The binder covers a mostly helical surface of a CGNR zinc finger domain-containing protein from an unclassified Rhodococcus. Proline, alanine, tryptophan and methionine give this surface a nonpolar middle, bordered by arginines and aspartates. The binder, a 68-residue minibinder, reaches it with two helices and their connecting loop.

Target sequence: MVKEYARNPAPGLLDDVRTFLNTRTISHDTRGPVDDLTDIASSSQQWHAEFSDVVSCPTGDELPGVRALRDGIRRELGGHHPPGLQDWLDMYPVEAYFDADTATIRHRARGNTCAGNVLAIVVDAVSDGQWRRLRACPGCERVFYDRSPNLSRVWCGMYANGPAGRACGTIAKVAAHRARQRPIR

Starting binder: MTVEEGRREVEEAKQRALRYIRRSEERGRRDGFTPEEEEATSRQILRAAEERGRARSRLYEAEAEAAQ

The two are predicted to dock like this:
């Protein structure tokens, strides 16, 4: 994964979910789809370089469900909760526990599955009102955490071909400008 | 549709999704997945979740209508 989008971490364990969602993106360099999930999951070392110990490395039999979860929960980012959250929880149950250090109710996977551990973080983020700040860039599909007071950030801010390239928002503004200069029929 | 029919549809969709996931994991442990099989299985799991979501929407509509 490109190091530059790591500059916009989500708070705490929610950054594991942002990283998980970003195993699928559109490359700024090639403008083609990128899906790193199977490659990263093939090596425990690669997995733990990207994820905290809370999100266990999936086993091969888990991969189809984990991929489905990733693709399912990213569909309608920016809302108060992911689509079909209860359906995912029925398939990968979590359990509540009391965290005495913070005096809060938290969640953890039943059975320590990768999908369950991701969902536990998602449930906590929904409960805390943080989920709605995860947004997908319209240009490259990269997921970022919107820290703006009004939830107004639209673009990931990544550059094609490094710092000398153009950000996704700049590319979209140029395309829209050219379209508005359109001639008649 | 009635409320009772809608509840049955939601429960049936749930059980289909759970059975499919359990079977796919058992097959993955037994035989592994080729990349093509992994992707196809992933799409089916996602479709099962979406079908259940649609069943919930139909149930919600039936409940709203019965309350009129």
């Amino acid at each position: 994964m490109v190091k530059e989008y790591a500059r916009n971490p989500a708070p705490g364990l929610l950054d594991d979910v942002r990283t998980f969602l970003n195993t699928r993106t559109i490359s700024h360099d090639t403008r083609g789809p990128v899906d790193d999930l199977t490659d990263i999951a093939s090596s425990s070392q690669q997995w733990h370089a990207e994820f905290s110990d809370v999100v266990s490395c999936p086993t091969g039999d888990e991969l189809p469900g984990v991929r489905a979860l990733r693709d399912g929960i990213r569909r309608e980012l920016g809302g108060h909760h992911p689509p079909g959250l209860q359906d995912w929880l029925d398939m990968y149950p979590v359990e509540a526990y009391f965290d005495a250090d913070t005096a809060t109710i938290r969640h953890r996977a039943r059975g320590n599955t990768c999908a369950g551990n991701v969902l536990a973080i998602v449930v906590d983020a929904v409960s805390d009102g943080q989920w709605r700040r995860l947004r997908a860039c319209p240009g490259c599909e990269r997921v970022f955490y919107d820290r703006s007071p009004n939830l107004s950030r639209v673009w990931c801010g990544m550059y094609a071909n490094g710092p000398a390239g153009r950000a996704c928002g700049t590319i979209a503004k140029v395309a829209a400008h050219r379209a508005r200069q359109r001639p008649i029929r | 549709m009635t409320v009772e029919e809608g509840r049955r549809e939601v429960e049936e969709a749930k059980q289909r999704a759970l059975r499919y996931i359990r079977r796919s994991e058992e097959r993955g442990r037994r035989d592994g997945f080729t990349p093509e099989e992994e992707e196809a299985t992933s799409r089916q799991i996602l479709r099962a979740a979406e079908e259940r979501g649609r069943a919930r929407s139909r149930l919600y509509e039936a409940e709203a209508e019965a309350a009129q």

All structures and binding effects here are computed, not measured. Mutations always refer to the binder, and each candidate is built on the running best, initially the starting design.

## I21M/S42L

In the binder's first helix, I21 rests against target M91. In the second, S42 touches target P64 and R67 and hydrogen-bonds to the backbone of P64 and A68. The predicted call for I21M/S42L is that binding is sharply down.

No reliable bound arrangement emerges. Leucine may be too bulky so near the target backbone, though the methionine could also contribute.

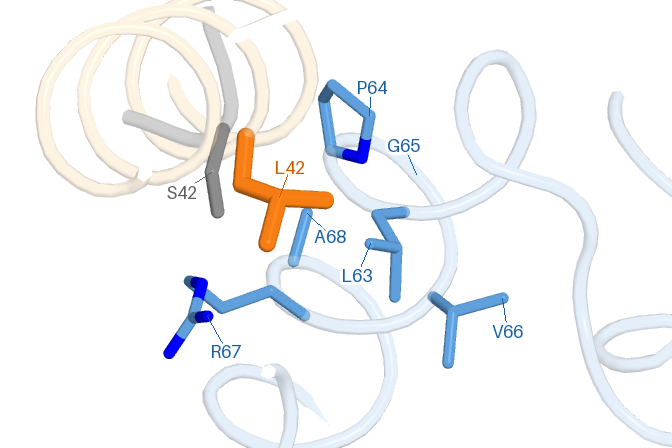
S42L laid onto the earlier design's pose near target P64, R67 and A68, with the old side chain gray, the new one orange and the target blue. Throughout, dashed lines are the polar contacts of just the one model drawn; the text goes by what most predictions agree on, which may be fewer bonds.

## E38W/S42A

Alongside S42, this candidate changes second-helix E38, which hydrogen-bonds to target T38, touches L63 and P64, and forms a salt bridge with R67. The pair is a probable large impairment.

Tryptophan lies against target T38, P64 and R67, while alanine still touches P64 and R67. Losing both original residues' polar bonds may explain the drop, despite a new salt bridge from binder E39 to target R67.

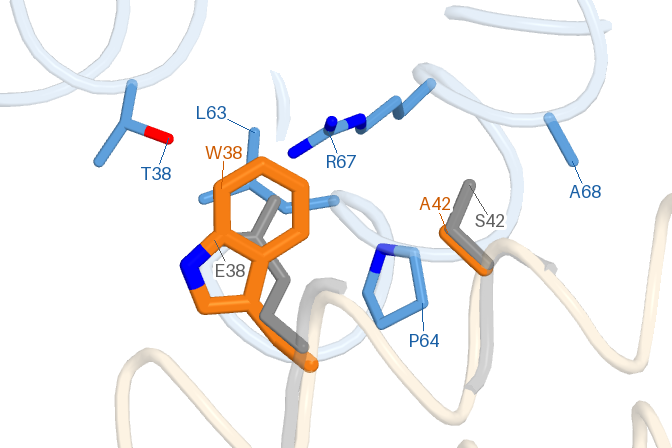
E38W/S42A beside target T38, P64, R67 and A68.

## T41V/S42A

Binder T41 sits on target P64, next to S42 and its backbone hydrogen bonds. T41V/S42A is predicted to outperform the running best, and both mutations carry forward.

Valine keeps the P64 contact, and alanine touches P64, R67 and A68. Binder E25 also settles against target D61, despite their like charges. Trading threonine's hydroxyl for a methyl plausibly suits the nonpolar proline ring, but this pair alone cannot assign credit.

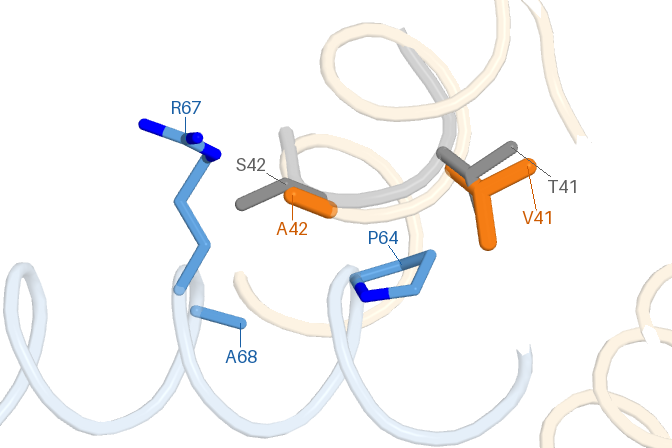
T41V/S42A beside target P64, R67 and A68.

## A17M/E38Q

First-helix A17 touches target M91, and binder E38 pairs with target R67. Predicted affinity after A17M/E38Q stands below that of the running best.

Methionine still touches M91. Glutamine hydrogen-bonds to target T38 and R67, but cannot form a salt bridge. That may contribute to the decline, as may shifts elsewhere, including lost contact between binder A49 and target W88.

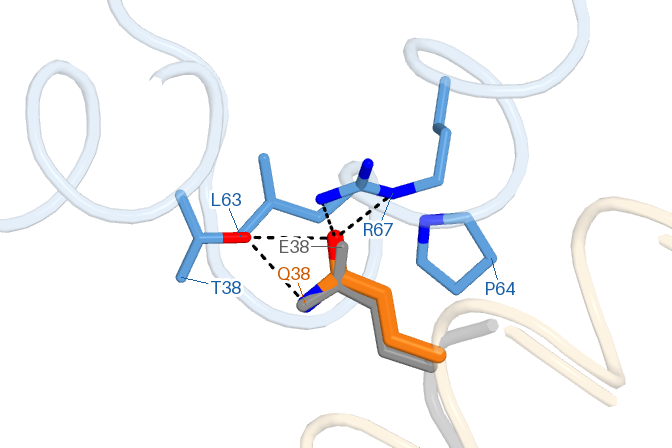
E38Q beside target T38, L63, P64 and R67.

## E38I

Here E38 changes alone, with its bonds to target T38 and R67 in play. Should E38I be adopted, the target is expected to be held much more weakly.

The candidate has no dependable docked structure. A purely hydrocarbon side chain seems a poor partner for the neighboring hydroxyl and positive charge.

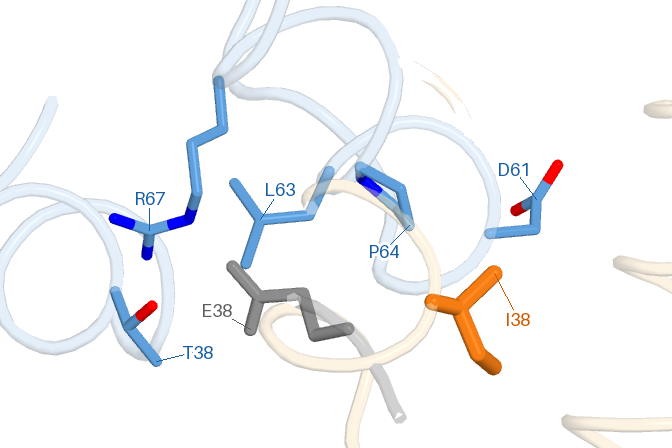
E38I laid onto the earlier design's pose near target T38, L63, P64 and R67.

## R52L

Second-helix R52 lies against target D87 and D90 and forms salt bridges with both. R52L comes out better in the prediction and joins the running best.

Leucine touches both aspartates, while binder I45 gains contact with target G65 and binder A49 with target M91. The shorter side chain may let the helix settle closer. Exposed salt bridges often earn little because water competes for the charges, and binder R56 already pairs with these aspartates.

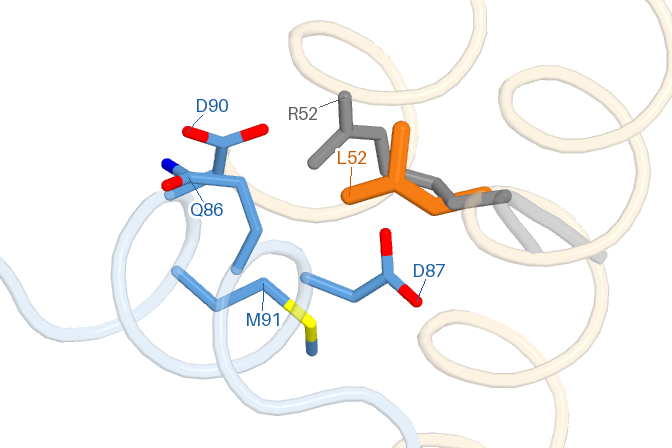
R52L beside target Q86, D87, D90 and M91.

## E38T/L46E

Binder E38 bonds to target T38 and R67, while L46, two turns along, touches target R75 and W88. The computed call for E38T/L46E is flat, so the running best stays.

Threonine keeps only the contacts with target L63 and P64. The new glutamate touches target A68 and forms a salt bridge with R75, though it lies near negatively charged D71. One bridge may compensate for the other, or a small polar residue may simply be tolerable at binder position 38.

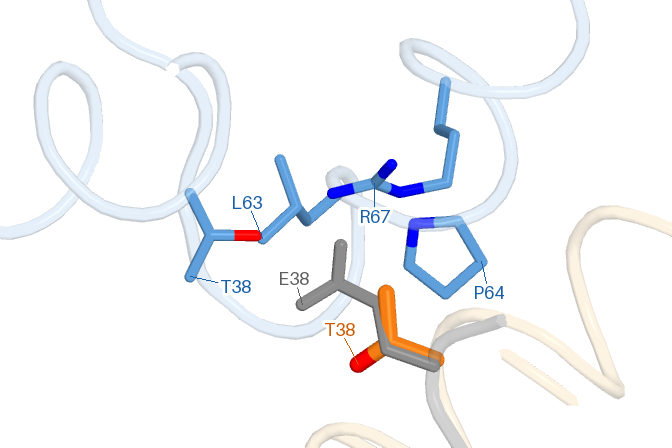
E38T beside target T38, L63, P64 and R67.

## E38P/A48L

This candidate replaces E38, the partner of target R67, and second-helix A48, which only grazes target M91. E38P/A48L is a probable major setback for binding.

Proline merely brushes target P64 and R67, and leucine finds no lasting partner. Binder I45 and L52 lose contact with target G65 and D90, respectively. Proline removes the polar bonds and may disturb the helix, although its effect is not separated from leucine's.

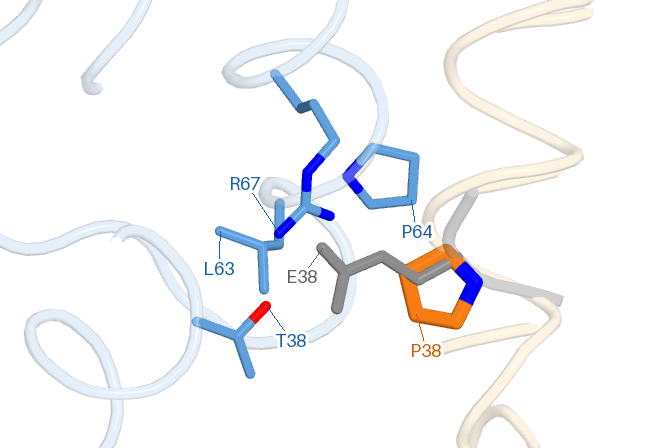
E38P beside target T38, L63, P64 and R67.

## L18K/R29K

On the first helix, L18 touches target M91 and R29 forms a salt bridge with target D61. L18K/R29K is predicted to match the running best and is not kept.

Binder K18 barely reaches target D90, and K29 touches D61 without the bridge. Neither original interaction appears essential.

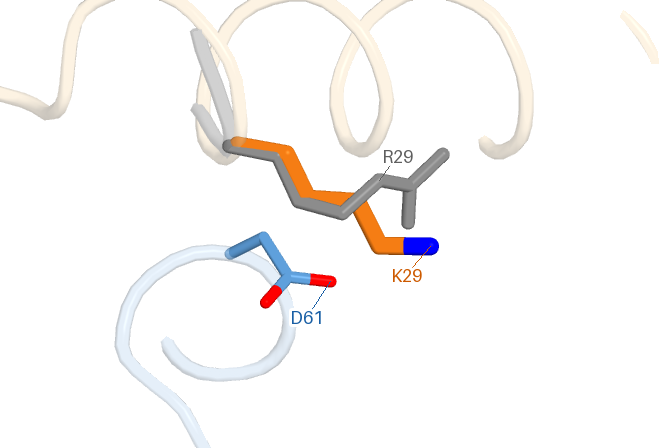
R29K beside target D61.

## K14Q/A17M

Binder K14 rests on target D90, and A17 on M91. Modelled affinity after K14Q/A17M is level with the running best, which stays.

Glutamine skims target D90 and M91, while methionine reaches both W88 and M91, with no net benefit. Tolerance of A17M here hints that E38Q caused the earlier A17M/E38Q decline.

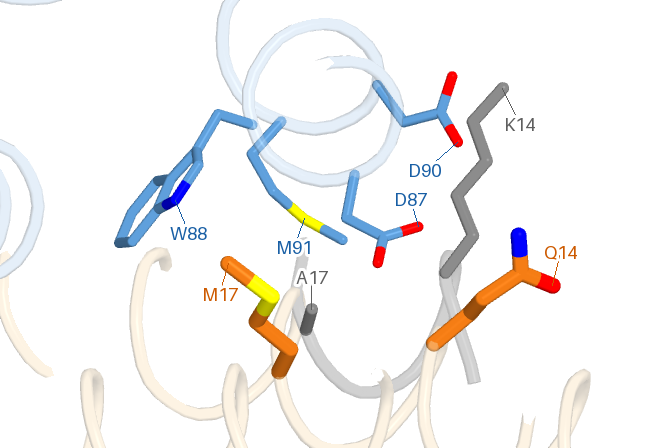
K14Q/A17M beside target D87, W88, D90 and M91.

## L18V/A48E

Binder L18 contacts target M91, and A48 sits just within its reach. With L18V/A48E, the target should be held about equally tightly, by prediction, so neither is adopted.

Valine only brushes target D90 and M91, and glutamate only brushes M91. Both binder positions seem peripheral.

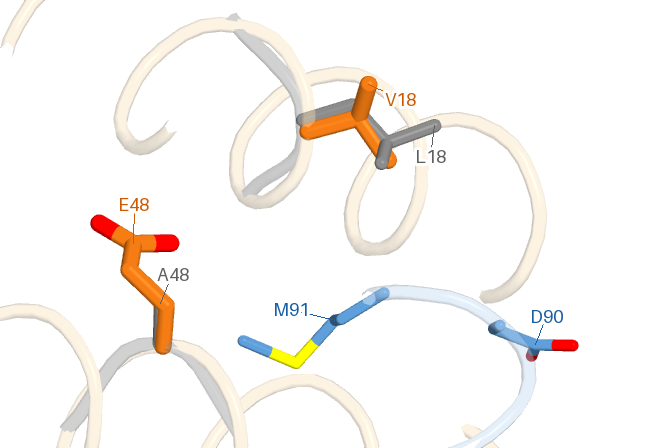
L18V/A48E near target D90 and M91.

## L18A/F33N

Along with L18 at target M91, this candidate changes binder loop residue F33, which lies against target D61 and P64. L18A/F33N computes as equivalent, leaving the running best in place.

Alanine has no steady target contact, and asparagine lightly touches target G60, D61 and P64. Both large nonpolar side chains appear dispensable.

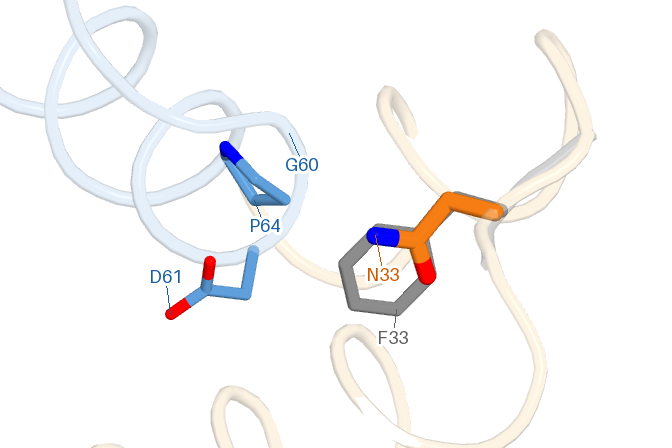
F33N near target G60, D61 and P64.

## A42S

Binder A42 now touches target P64 and R67, and this mutation restores the original serine. The predicted call is that binding is flat, so alanine stays.

The hydrogen bonds to the backbone of target P64 and A68 return without apparent benefit. Either small residue seems to fit, which points to T41V as the likely source of the T41V/S42A gain.

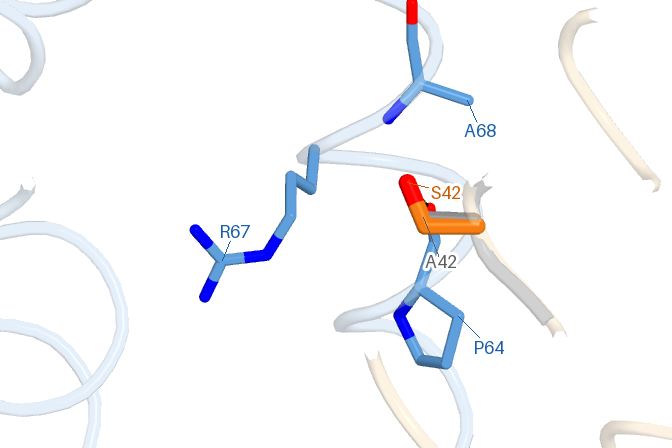
A42S beside target P64, R67 and A68.

## L46M

Binder L46 sits against target R75 and W88. L46M is a probable wash and is not carried forward.

Flexible methionine keeps both contacts and adds target A68, D71 and G72. Touching more residues does not by itself improve predicted binding.

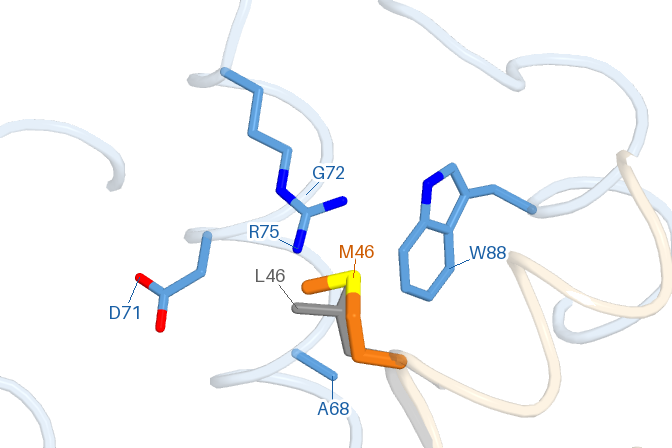
L46M among target A68, D71, G72, R75 and W88.

## K14N/L52R

Binder K14 touches target D90, and L52 touches D87 and D90. K14N/L52R is predicted to underperform the running best by a wide margin.

Asparagine barely reaches D90. Arginine recovers both salt bridges, but binder I45 loses target G65 and binder A49 loses target M91. These are the contacts that came with R52L, suggesting that arginine again hinders close seating, though K14N may add to the loss.

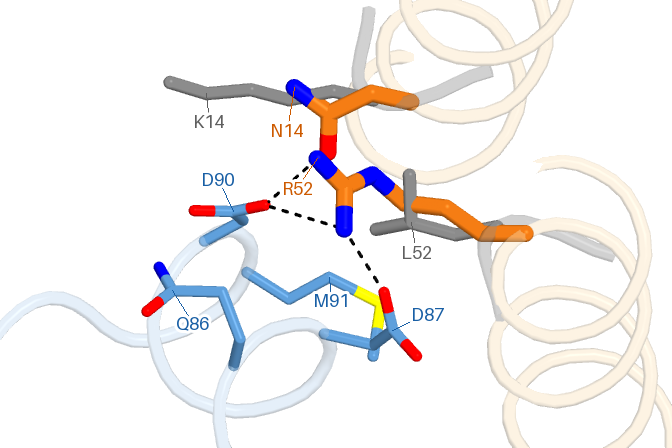
K14N/L52R beside target Q86, D87, D90 and M91.

## L52R/S57E

Binder L52 rests on target D87 and D90, while S57, farther along the same helix, has no stable target contact. Predicted affinity after L52R/S57E falls below that of the running best.

Glutamate also stays clear of the target. Arginine restores its bridges, but binder I21, I45 and L46 lose contact with target Y92, G65 and R75, respectively. Arginine is the likelier cause, consistent with the isolated R52L result.

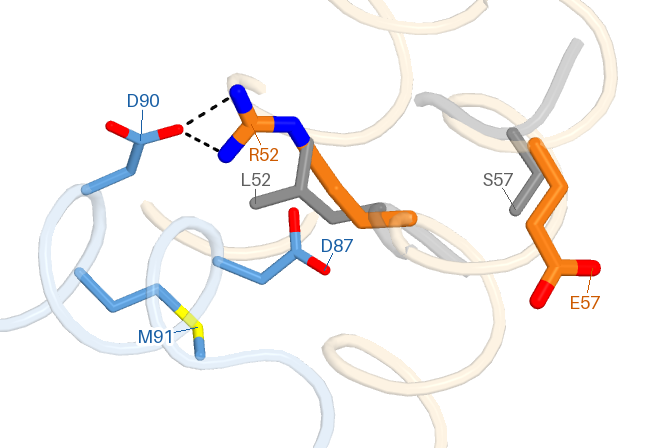
L52R/S57E with target D87, D90 and M91.

## The resulting design

The overall best carries T41V/S42A/R52L. It has a confidently modelled interface and is predicted to bind far better than the starting design.

Final binder: MTVEEGRREVEEAKQRALRYIRRSEERGRRDGFTPEEEEAVARQILRAAEELGRARSRLYEAEAEAAQ

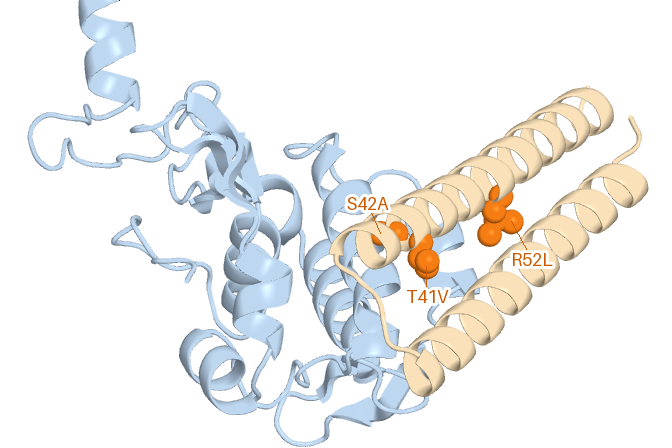
The whole final complex, with the target pale blue, the binder pale orange and the side chains that differ from the start as orange spheres.

## What this target wants

The predictions favor a closely seated second helix. On the binder, that means valine at 41 against target P64, a small alanine or serine at 42, and leucine rather than arginine at 52, even opposite two aspartates. Binder I45 and A49 cover the nonpolar middle, while E50 pairs with target R75 and R56 with target D87 and D90, though these four are never mutated.

Glutamate is the safest choice at binder position 38, facing target T38 and R67. Threonine holds level there in combination with L46E, but the other replacements all appear in poorer candidates.

Binder positions 17, 18, 29, 33, 46 and 48 accept some variation. The predictions argue against nonpolar residues at 38 and, less directly, bulk at 42, and they give no reason to assume that an extra salt bridge or contact will help.